Mutating a nanobody against an ABM domain-containing protein

Target, an ABM domain-containing protein from Mycobacteriaceae: MPVVVVATFAVKPESVEAVRDICAKSAAQVHQEPGCQLYAVHETDGAFVFIEQWADADALRAHSTAPAVAELFGNLTEHLDGAPDIKMLQPLPAGDPAKGQLRAQ

Starting nanobody binder, numbered sequentially rather than by an antibody scheme: EVQLVESGGGLVQPGGSLRLSCAASGFTKILFDMGWFRQAPGQEREFVALINWLYGPTDYEDSAKGRFTISRDNAKNTVYLQMNSLKPEDTGVYFCAAKVFRKGKKGLDEYWGQGTQVTVSS

Predicted structure:
Amino acid sequence: MPVVVVATFAVKPESVEAVRDICAKSAAQVHQEPGCQLYAVHETDGAFVFIEQWADADALRAHSTAPAVAELFGNLTEHLDGAPDIKMLQPLPAGDPAKGQLRAQ
Amino acid sequence: EVQLVESGGGLVQPGGSLRLSCAASGFTKILFDMGWFRQAPGQEREFVALINWLYGPTDYEDSAKGRFTISRDNAKNTVYLQMNSLKPEDTGVYFCAAKVFRKGKKGLDEYWGQGTQVTVSS
Repeated sequence: MPVVVVATFAVKPESVEAVRDICAKSAAQVHQEPGCQLYAVHETDGAFVFIEQWADADALRAHSTAPAVAELFGNLTEHLDGAPDIKMLQPLPAGDPAKGQLRAQ
Repeated sequence: EVQLVESGGGLVQPGGSLRLSCAASGFTKILFDMGWFRQAPGQEREFVALINWLYGPTDYEDSAKGRFTISRDNAKNTVYLQMNSLKPEDTGVYFCAAKVFRKGKKGLDEYWGQGTQVTVSS
């Protein structure tokens, strides 16, 4: 039922600080969306990685058309160094619930 | 400049199948979604199917559910509409549409193709 998303955005080297600010503001908005169980931004080697968990497919669908998404990508487009890579994952819970899944339910 | 080019329309008998294609080109922006609309003579343009380009969720008009399938090829920036079990009421001009994120502004820009004719008749 939960959906996990891993989204990776390669950014231009000169844009890293600007994108960091854009991502932080976006996260604060997205945390208010119904069904958002995790929305965590990470950095690595000129890229930003969003690790997300949504309560179900309907919550992700609502997120995908929400104003926050349009605003985020509208602000990102000039800073991106290529197309976003977005992977949709089904959780495979195993072992200790605190370690074998991102958000237990 | 964003361009959408449809293909795959034609004349088929009731119960037949067609596959529509729409290739998007000429853009440096990020696609938000792509989809299909249709317009019968004397009618308003109506929604048929949509695919969110980033996350992949699809949506369908009620009459298309179970008969039509929208899919995408991200590498080619192409969306497809597989239409099965076609009925005379599916006759119309099928338009490809895309929404694209605006650079540096809130909102989306909307682009349309020229349309491809689908005729379902004996």

All structures here are computed rather than measured, so read every effect on binding as a prediction.

1. What would you expect if the binder carried L54->W + Y55->W + R102->N + G104->Y? Result: Expect weaker binding, so the starting design remains the incumbent, the design on which each new mutant is built. In CDR2, binder L54 rests against target F73 and I86, while binder Y55 contacts target V5, L60, S64 and M88 and hydrogen-bonds to H63. Two tryptophans may crowd this region, but the mutant cannot be placed reliably enough to tell.

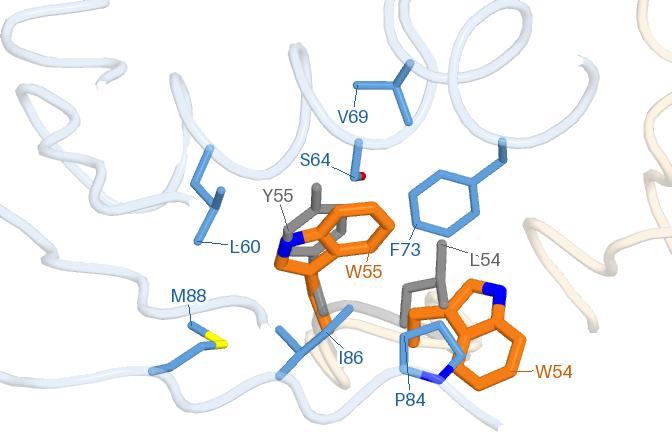
Y55->W and L54->W near target L60, F73 and I86, with old side chains in gray, new ones in orange and target residues in blue. Throughout, dashed lines are the polar contacts of just the one model drawn; a bond that most other predictions lack is treated as absent in the text.

2. Could I30->Y + L54->V + R102->N + K106->Y weaken the interaction with the target? Result: Yes, it is predicted to, and the incumbent stays. Binder I30 in CDR1 sits against target F73, T77 and L80, and binder K106 in CDR3 lies on target E71. Tyrosines might overfill the first site and forfeit a charge attraction at the second, though the new contacts are uncertain.

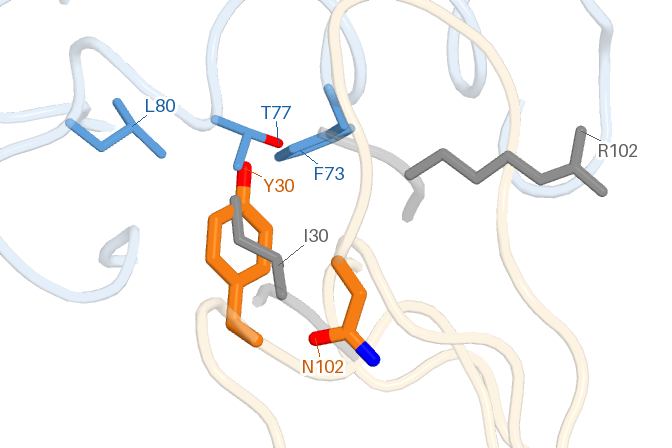
I30->Y and R102->N, shown with target F73, T77 and L80.

3. Consider I30->P + F32->L + F101->L + G104->R. Does it raise, lower, or preserve binding? Result: It lowers predicted binding and is set aside. In the incumbent, binder F32 meets target T65, and binder F101 in CDR3 covers target V69, A70 and F73. Both rings are removed, and proline could distort CDR1. No dependable pose emerges, so none of the four mutations can be blamed individually.

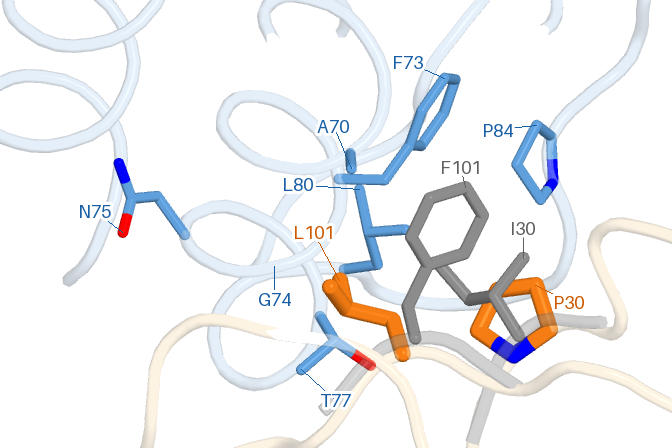
F101->L and I30->P overlaid on the incumbent's pose, near target A70, F73, T77 and L80.

4. What would you expect from applying F32->L + N52->Q? Result: Expect weaker binding, with the incumbent retained. Binder N52 in CDR2 only grazes target S64, next to the target T65 that supports binder F32. Lengthening the amide while removing the ring may spoil the fit along this helix, but the mutant's position is unresolved.

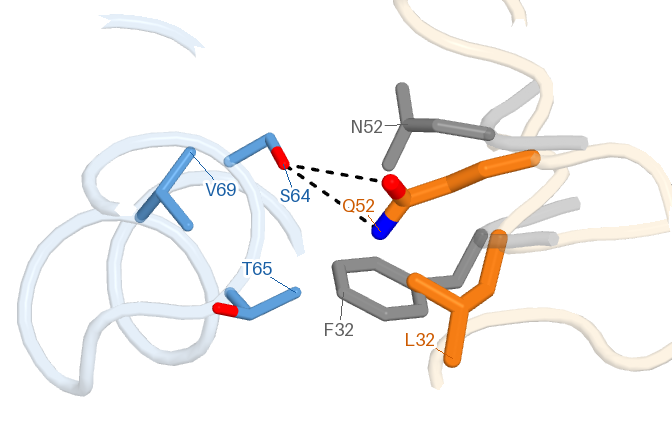
N52->Q and F32->L beside target S64, T65 and V69.

5. Could F32->Y + N52->D + L54->I + F101->M loosen the binder's hold? Result: Yes, modelled binding weakens, and nothing is carried forward. Binder L54 and F101 both lean on target F73. Their replacements stay hydrophobic but change shape, while aspartate brings a charge to a position near target S64. Either could be costly, and without a trustworthy pose the cause stays open.

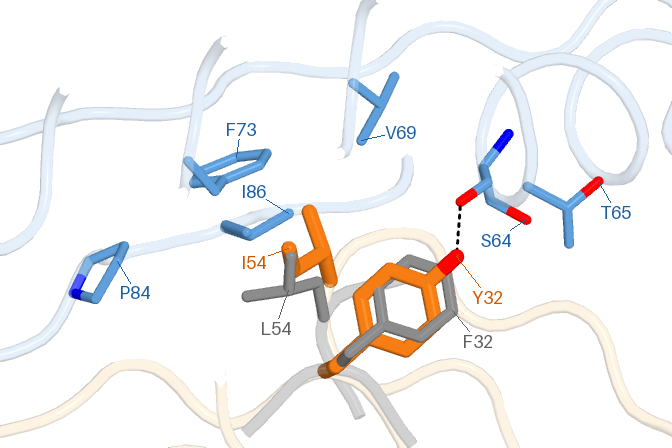
L54->I and F32->Y with target S64, T65, F73 and I86.

6. Consider K29->F + K99->R. Does binding rise, fall, or hold steady? Result: It is predicted to fall, leaving the incumbent in place. Binder K29 in CDR1 merely brushes target T77, and binder K99 in CDR3 has no lasting contact with the target. The mutant has no well-defined placement, and the old contacts do not explain the loss.

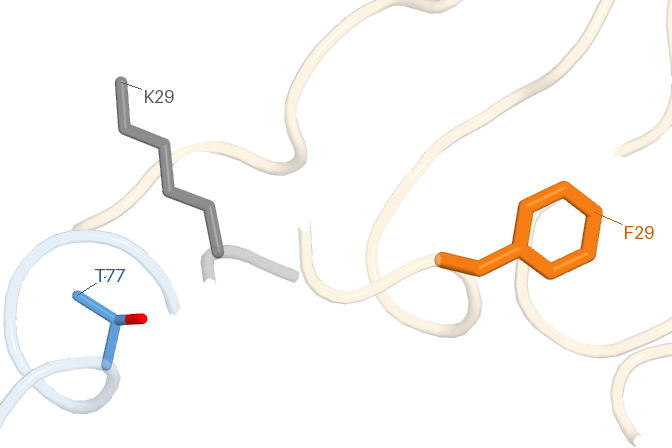
K29->F superimposed on the incumbent's pose beside target T77.

7. What would you expect if L54->V + F101->M + G104->Y + K106->Y were tried against the target? Result: Expect weaker binding, so these mutations are dropped. Binder G104 makes a backbone-to-backbone hydrogen bond with target G74, and binder F101 and K106 lie along the same helical stretch. Changing all three while shortening binder L54 may disturb the fit around target F73, although no reliable structure shows how.

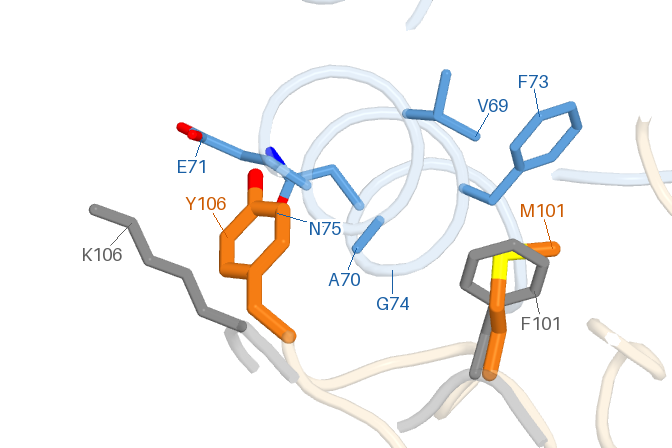
F101->M and K106->Y laid over the incumbent's pose, with target A70, E71, F73 and G74.

8. Could K29->R + F32->Y + L54->N + F101->Y weaken the interaction? Result: Unlikely; it is predicted to strengthen it, and this mutant becomes the incumbent. Binder N54 keeps leucine's contacts with target F73 and I86, and binder Y101 keeps target A70 and F73 but leaves V69. Binder R29 and Y32 touch the target only lightly. Elsewhere, binder I30 gains a backbone hydrogen bond to target T77 and contact with P84. Binder Y55 picks up target F73 while giving up V5, M88 and its hydrogen bond to H63. The benefit may come from this resettling of the loops, with no single mutation isolated.

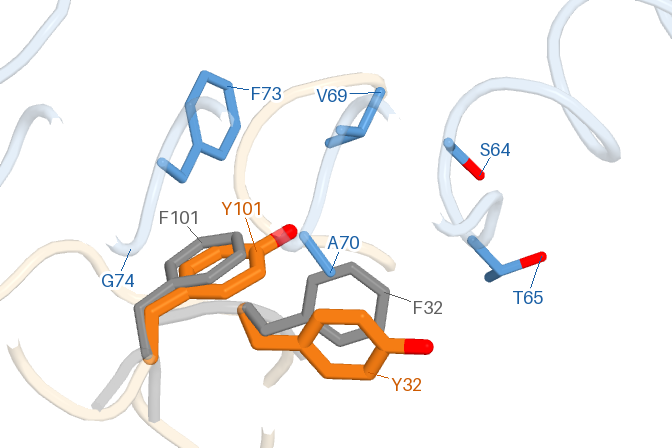
F101->Y and F32->Y near target S64, T65, A70 and F73.

9. Consider Y32->Q + Y55->S. Does it raise, lower, or preserve binding? Result: It lowers predicted binding sharply, and the incumbent stands. Binder Y55 spans target L60, H63, S64, F73 and I86, whereas binder Y32 just skims target S64 and T65. Serine cannot fill the space of an aromatic ring, which makes position 55 the likelier cause, though the mutations come together and the resulting pose is uncertain.

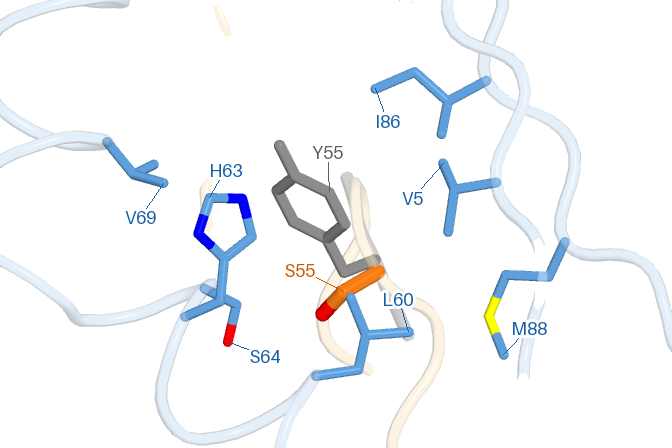
Y55->S among target L60, H63, S64 and I86.

10. What would you expect from a binder bearing I30->Y + T58->E? Result: Expect much weaker binding; neither mutation is kept. Binder I30 nestles among target F73, T77, L80 and P84, a largely nonpolar patch that may be too tight for tyrosine. Binder T58 in CDR2 hydrogen-bonds to target R61 through its backbone, so an acidic side chain there need not reach that positive charge. The mutant's own contacts cannot be assigned.

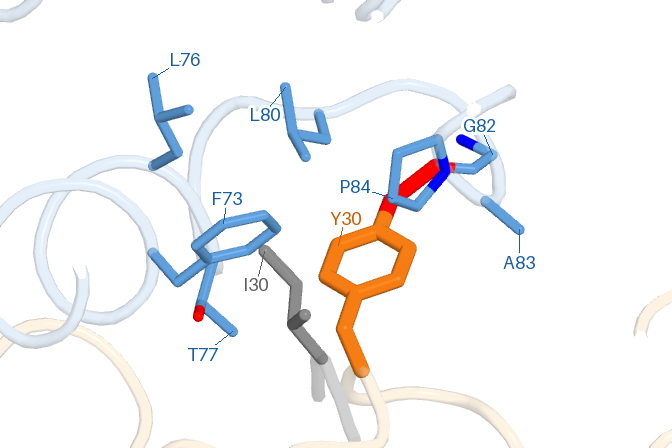
I30->Y with target F73, T77, L80 and P84.

11. Could R29->Y + N54->Y + P57->Q + Y101->I weaken the interaction with the target? Result: Yes, the predicted loss is large, and the incumbent is unchanged. Binder N54 fits against target F73 and I86, and binder P57 in CDR2 against target R61. A bulky ring at 54 might clash, and replacing proline might loosen the loop. With four mutations and no settled pose, both ideas are tentative.

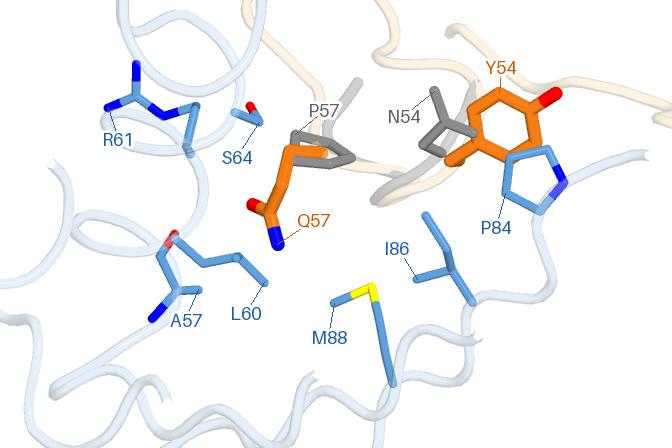
N54->Y and P57->Q near target L60, R61, P84 and I86.

12. Consider Y55->W + K103->H. Is binding raised, lowered, or preserved? Result: It is lowered in the prediction, so the incumbent stays. Binder W55 reaches target V69 and M88 but loses H63. In CDR3, binder H103 keeps target T77 and adds E78, hydrogen-bonding to its backbone. Meanwhile, binder P57 and T58 both lose their hold on target R61. Perhaps the larger ring displaces CDR2, costing more than the new contacts return.

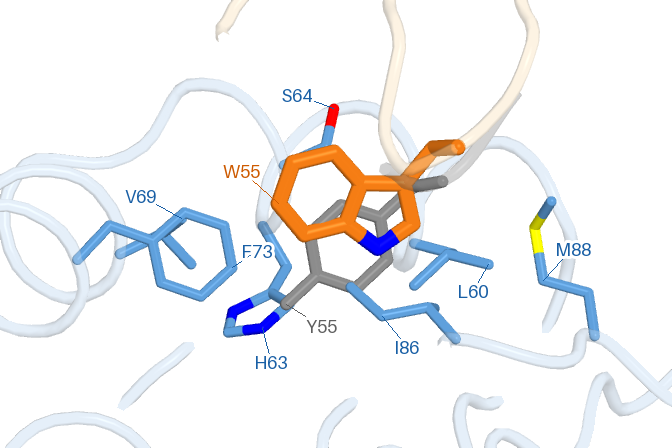
Y55->W amid target L60, H63, V69, F73 and M88.

13. What would you expect if R29->Y + I30->L + N52->S + Y55->R were introduced? Result: Expect far weaker binding, and no change of incumbent. Binder N52 hydrogen-bonds to the backbone of target S64, which a shorter serine may not reach. Arginine at 55 would put a charge near hydrophobic target L60, F73 and I86, and leucine reshapes the well-packed binder position 30. Any of these could contribute, as no clear binding arrangement emerges.

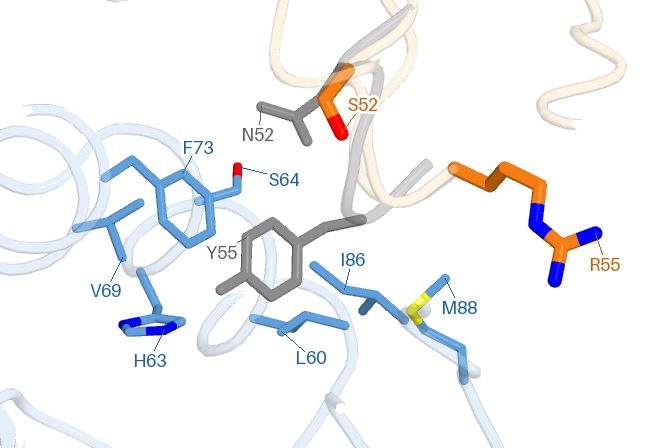
Y55->R and N52->S overlaid on the incumbent's pose, near target L60, H63, S64 and F73.

14. Could G104->R + K105->S weaken the interaction? Result: Unlikely; computed binding strengthens, and both mutations join the incumbent. Binder R104 retains glycine's backbone hydrogen bond with target G74, and its side chain now lies along target E78 and forms a salt bridge with it. Binder S105 lightly touches target A70, G74 and N75, where lysine had no stable contact. The charge pair plausibly drives the gain, although it is not tested alone, and the same arginine does not rescue the other mutations of mutant 3.

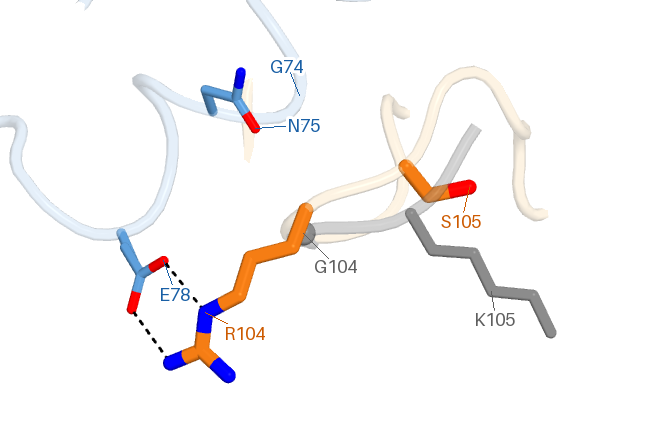
G104->R and K105->S beside target G74, N75 and E78.

15. Consider R29->F + N52->E. Does it raise, lower, or preserve binding? Result: It greatly lowers predicted binding and is discarded. In this incumbent, binder R29 and N52 make only glancing contact with target T77 and S64, respectively, which does not account for so large a drop. A longer, charged side chain may fit poorly at 52, but the mutant cannot be positioned with confidence.

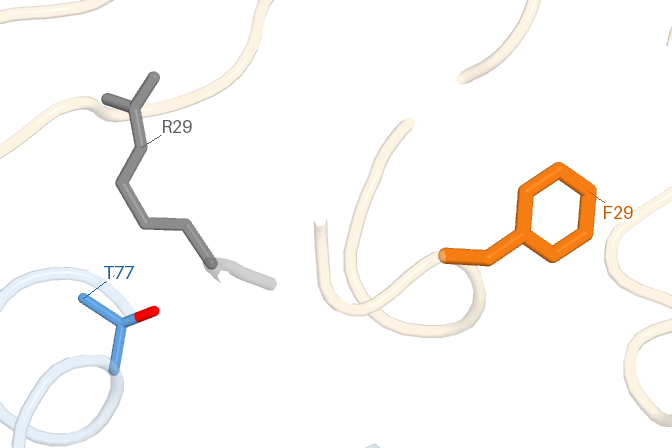
R29->F superimposed on the incumbent's pose next to target T77.

16. What would you expect from testing N54->M + P57->D against the target? Result: Expect weaker binding, so the incumbent holds. Binder M54 still meets target F73 and I86, and binder D57 trades proline's packing for a salt bridge with target R61. However, binder I30 loses its packing against target T77, and binder Y55 loses target H63 and F73. The new charge pair apparently fails to make up for a poorer fit at these central positions.

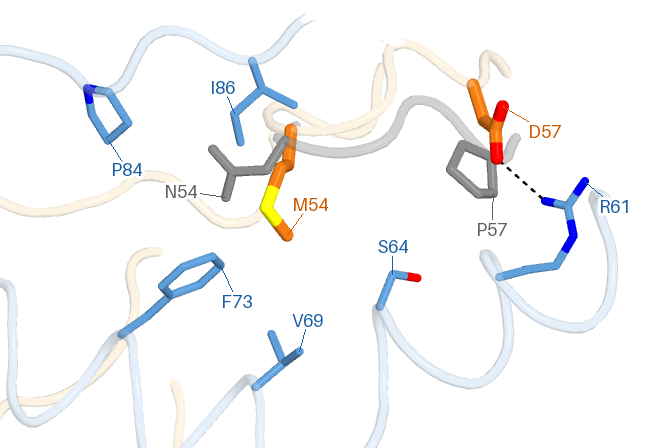
N54->M and P57->D with target R61, F73 and I86.

17. Could T28->V + I30->V + N54->R + S105->N weaken the binder's grip? Result: Yes, severely, according to the prediction, and the mutant is not adopted. Binder T28 and S105 are peripheral, so suspicion falls on the other two. Valine at 30 offers less surface to target F73, L80 and P84, while arginine at 54 brings length and charge toward nonpolar target F73 and I86. No firm pose is available to check this.

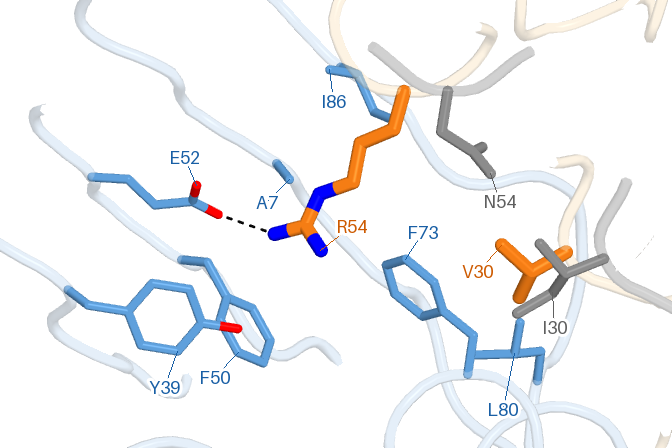
N54->R and I30->V, shown with target F50, E52, F73, L80 and I86.

18. Consider Y101->V + K106->T. Does binding rise, fall, or hold steady? Result: Predicted binding rises substantially, making this the new incumbent. Binder V101 contacts target F73 and T77, where tyrosine met A70 and F73. Binder T106 keeps target E71 and also covers A70, and binder N52 regains its hydrogen bond to the backbone of target S64. The two compact, beta-branched side chains may let CDR3 sit more snugly on the helix, though their separate effects are unknown.

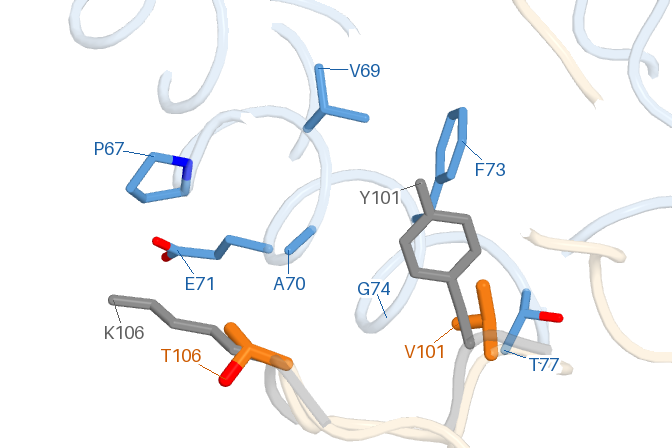
Y101->V and K106->T along target A70, E71, F73 and T77.

19. What would you expect if the binder received Y32->K + D33->S + V101->Y + K103->A? Result: Expect weaker binding; the incumbent is kept. Binder Y32 by now rests on target F73, a contact lysine does not maintain. Binder A103 scarcely reaches target T77 and E78, which lysine covered, and binder Y101 shifts from target T77 back to A70. Binder position 33 makes no consistent contact either way. The lost packing probably outweighs a closer contact between binder R29 and target T77.

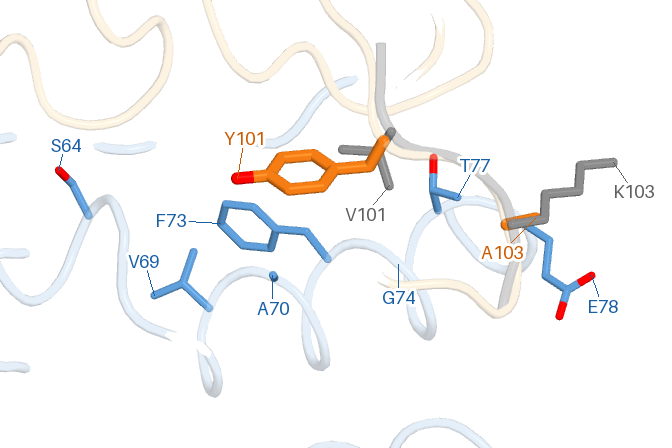
V101->Y and K103->A near target A70, F73, T77 and E78.

The best design overall is mutant 18, which has a confidently modelled interface and is predicted to bind far better than the start. It carries K29->R + F32->Y + L54->N + F101->V + G104->R + K105->S + K106->T.

Final sequence: EVQLVESGGGLVQPGGSLRLSCAASGFTRILYDMGWFRQAPGQEREFVALINWNYGPTDYEDSAKGRFTISRDNAKNTVYLQMNSLKPEDTGVYFCAAKVVRKRSTGLDEYWGQGTQVTVSS

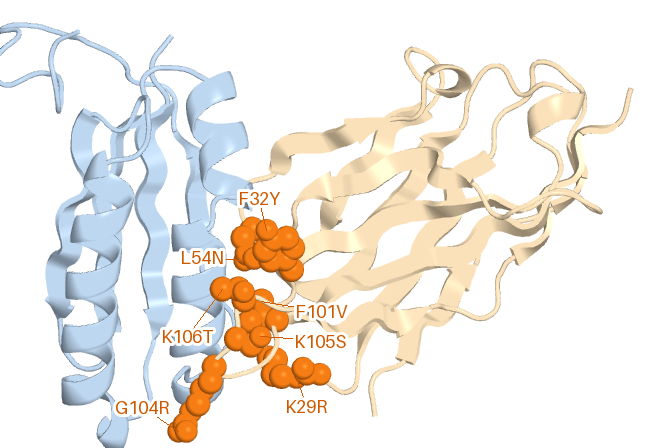
The whole final complex, with the target in pale blue, the binder in pale orange and side chains that differ from the start as orange spheres.

What does this target want from a binder? The predictions favor surrounding target F73 with all three loops. In CDR1, binder I30 supplies a branched hydrophobic side chain for the patch of target F73, T77, L80 and P84, and binder Y32 adds an aromatic ring. In CDR2, binder Y55 spans the surface from target L60 and H63 to I86, with a modestly sized N54 beside it. Binder N52 offers a short amide to the backbone of target S64, and binder P57 and T58 hold target R61.

In CDR3, the predictions favor compact side chains at 101 and 106, valine and threonine, against the helix running from target A70 to T77. They also favor long, positive side chains at binder 103 and 104 beside target E78, with the backbone hydrogen bond to target G74 intact.

They disfavor mutants that replace binder I30, N52 or Y55, put bulky or charged residues at 54, or gain a new contact at the expense of established packing. Because every mutant combines mutations, these are inferences about combinations, and a side chain that appears in a losing set can still belong in a winning one.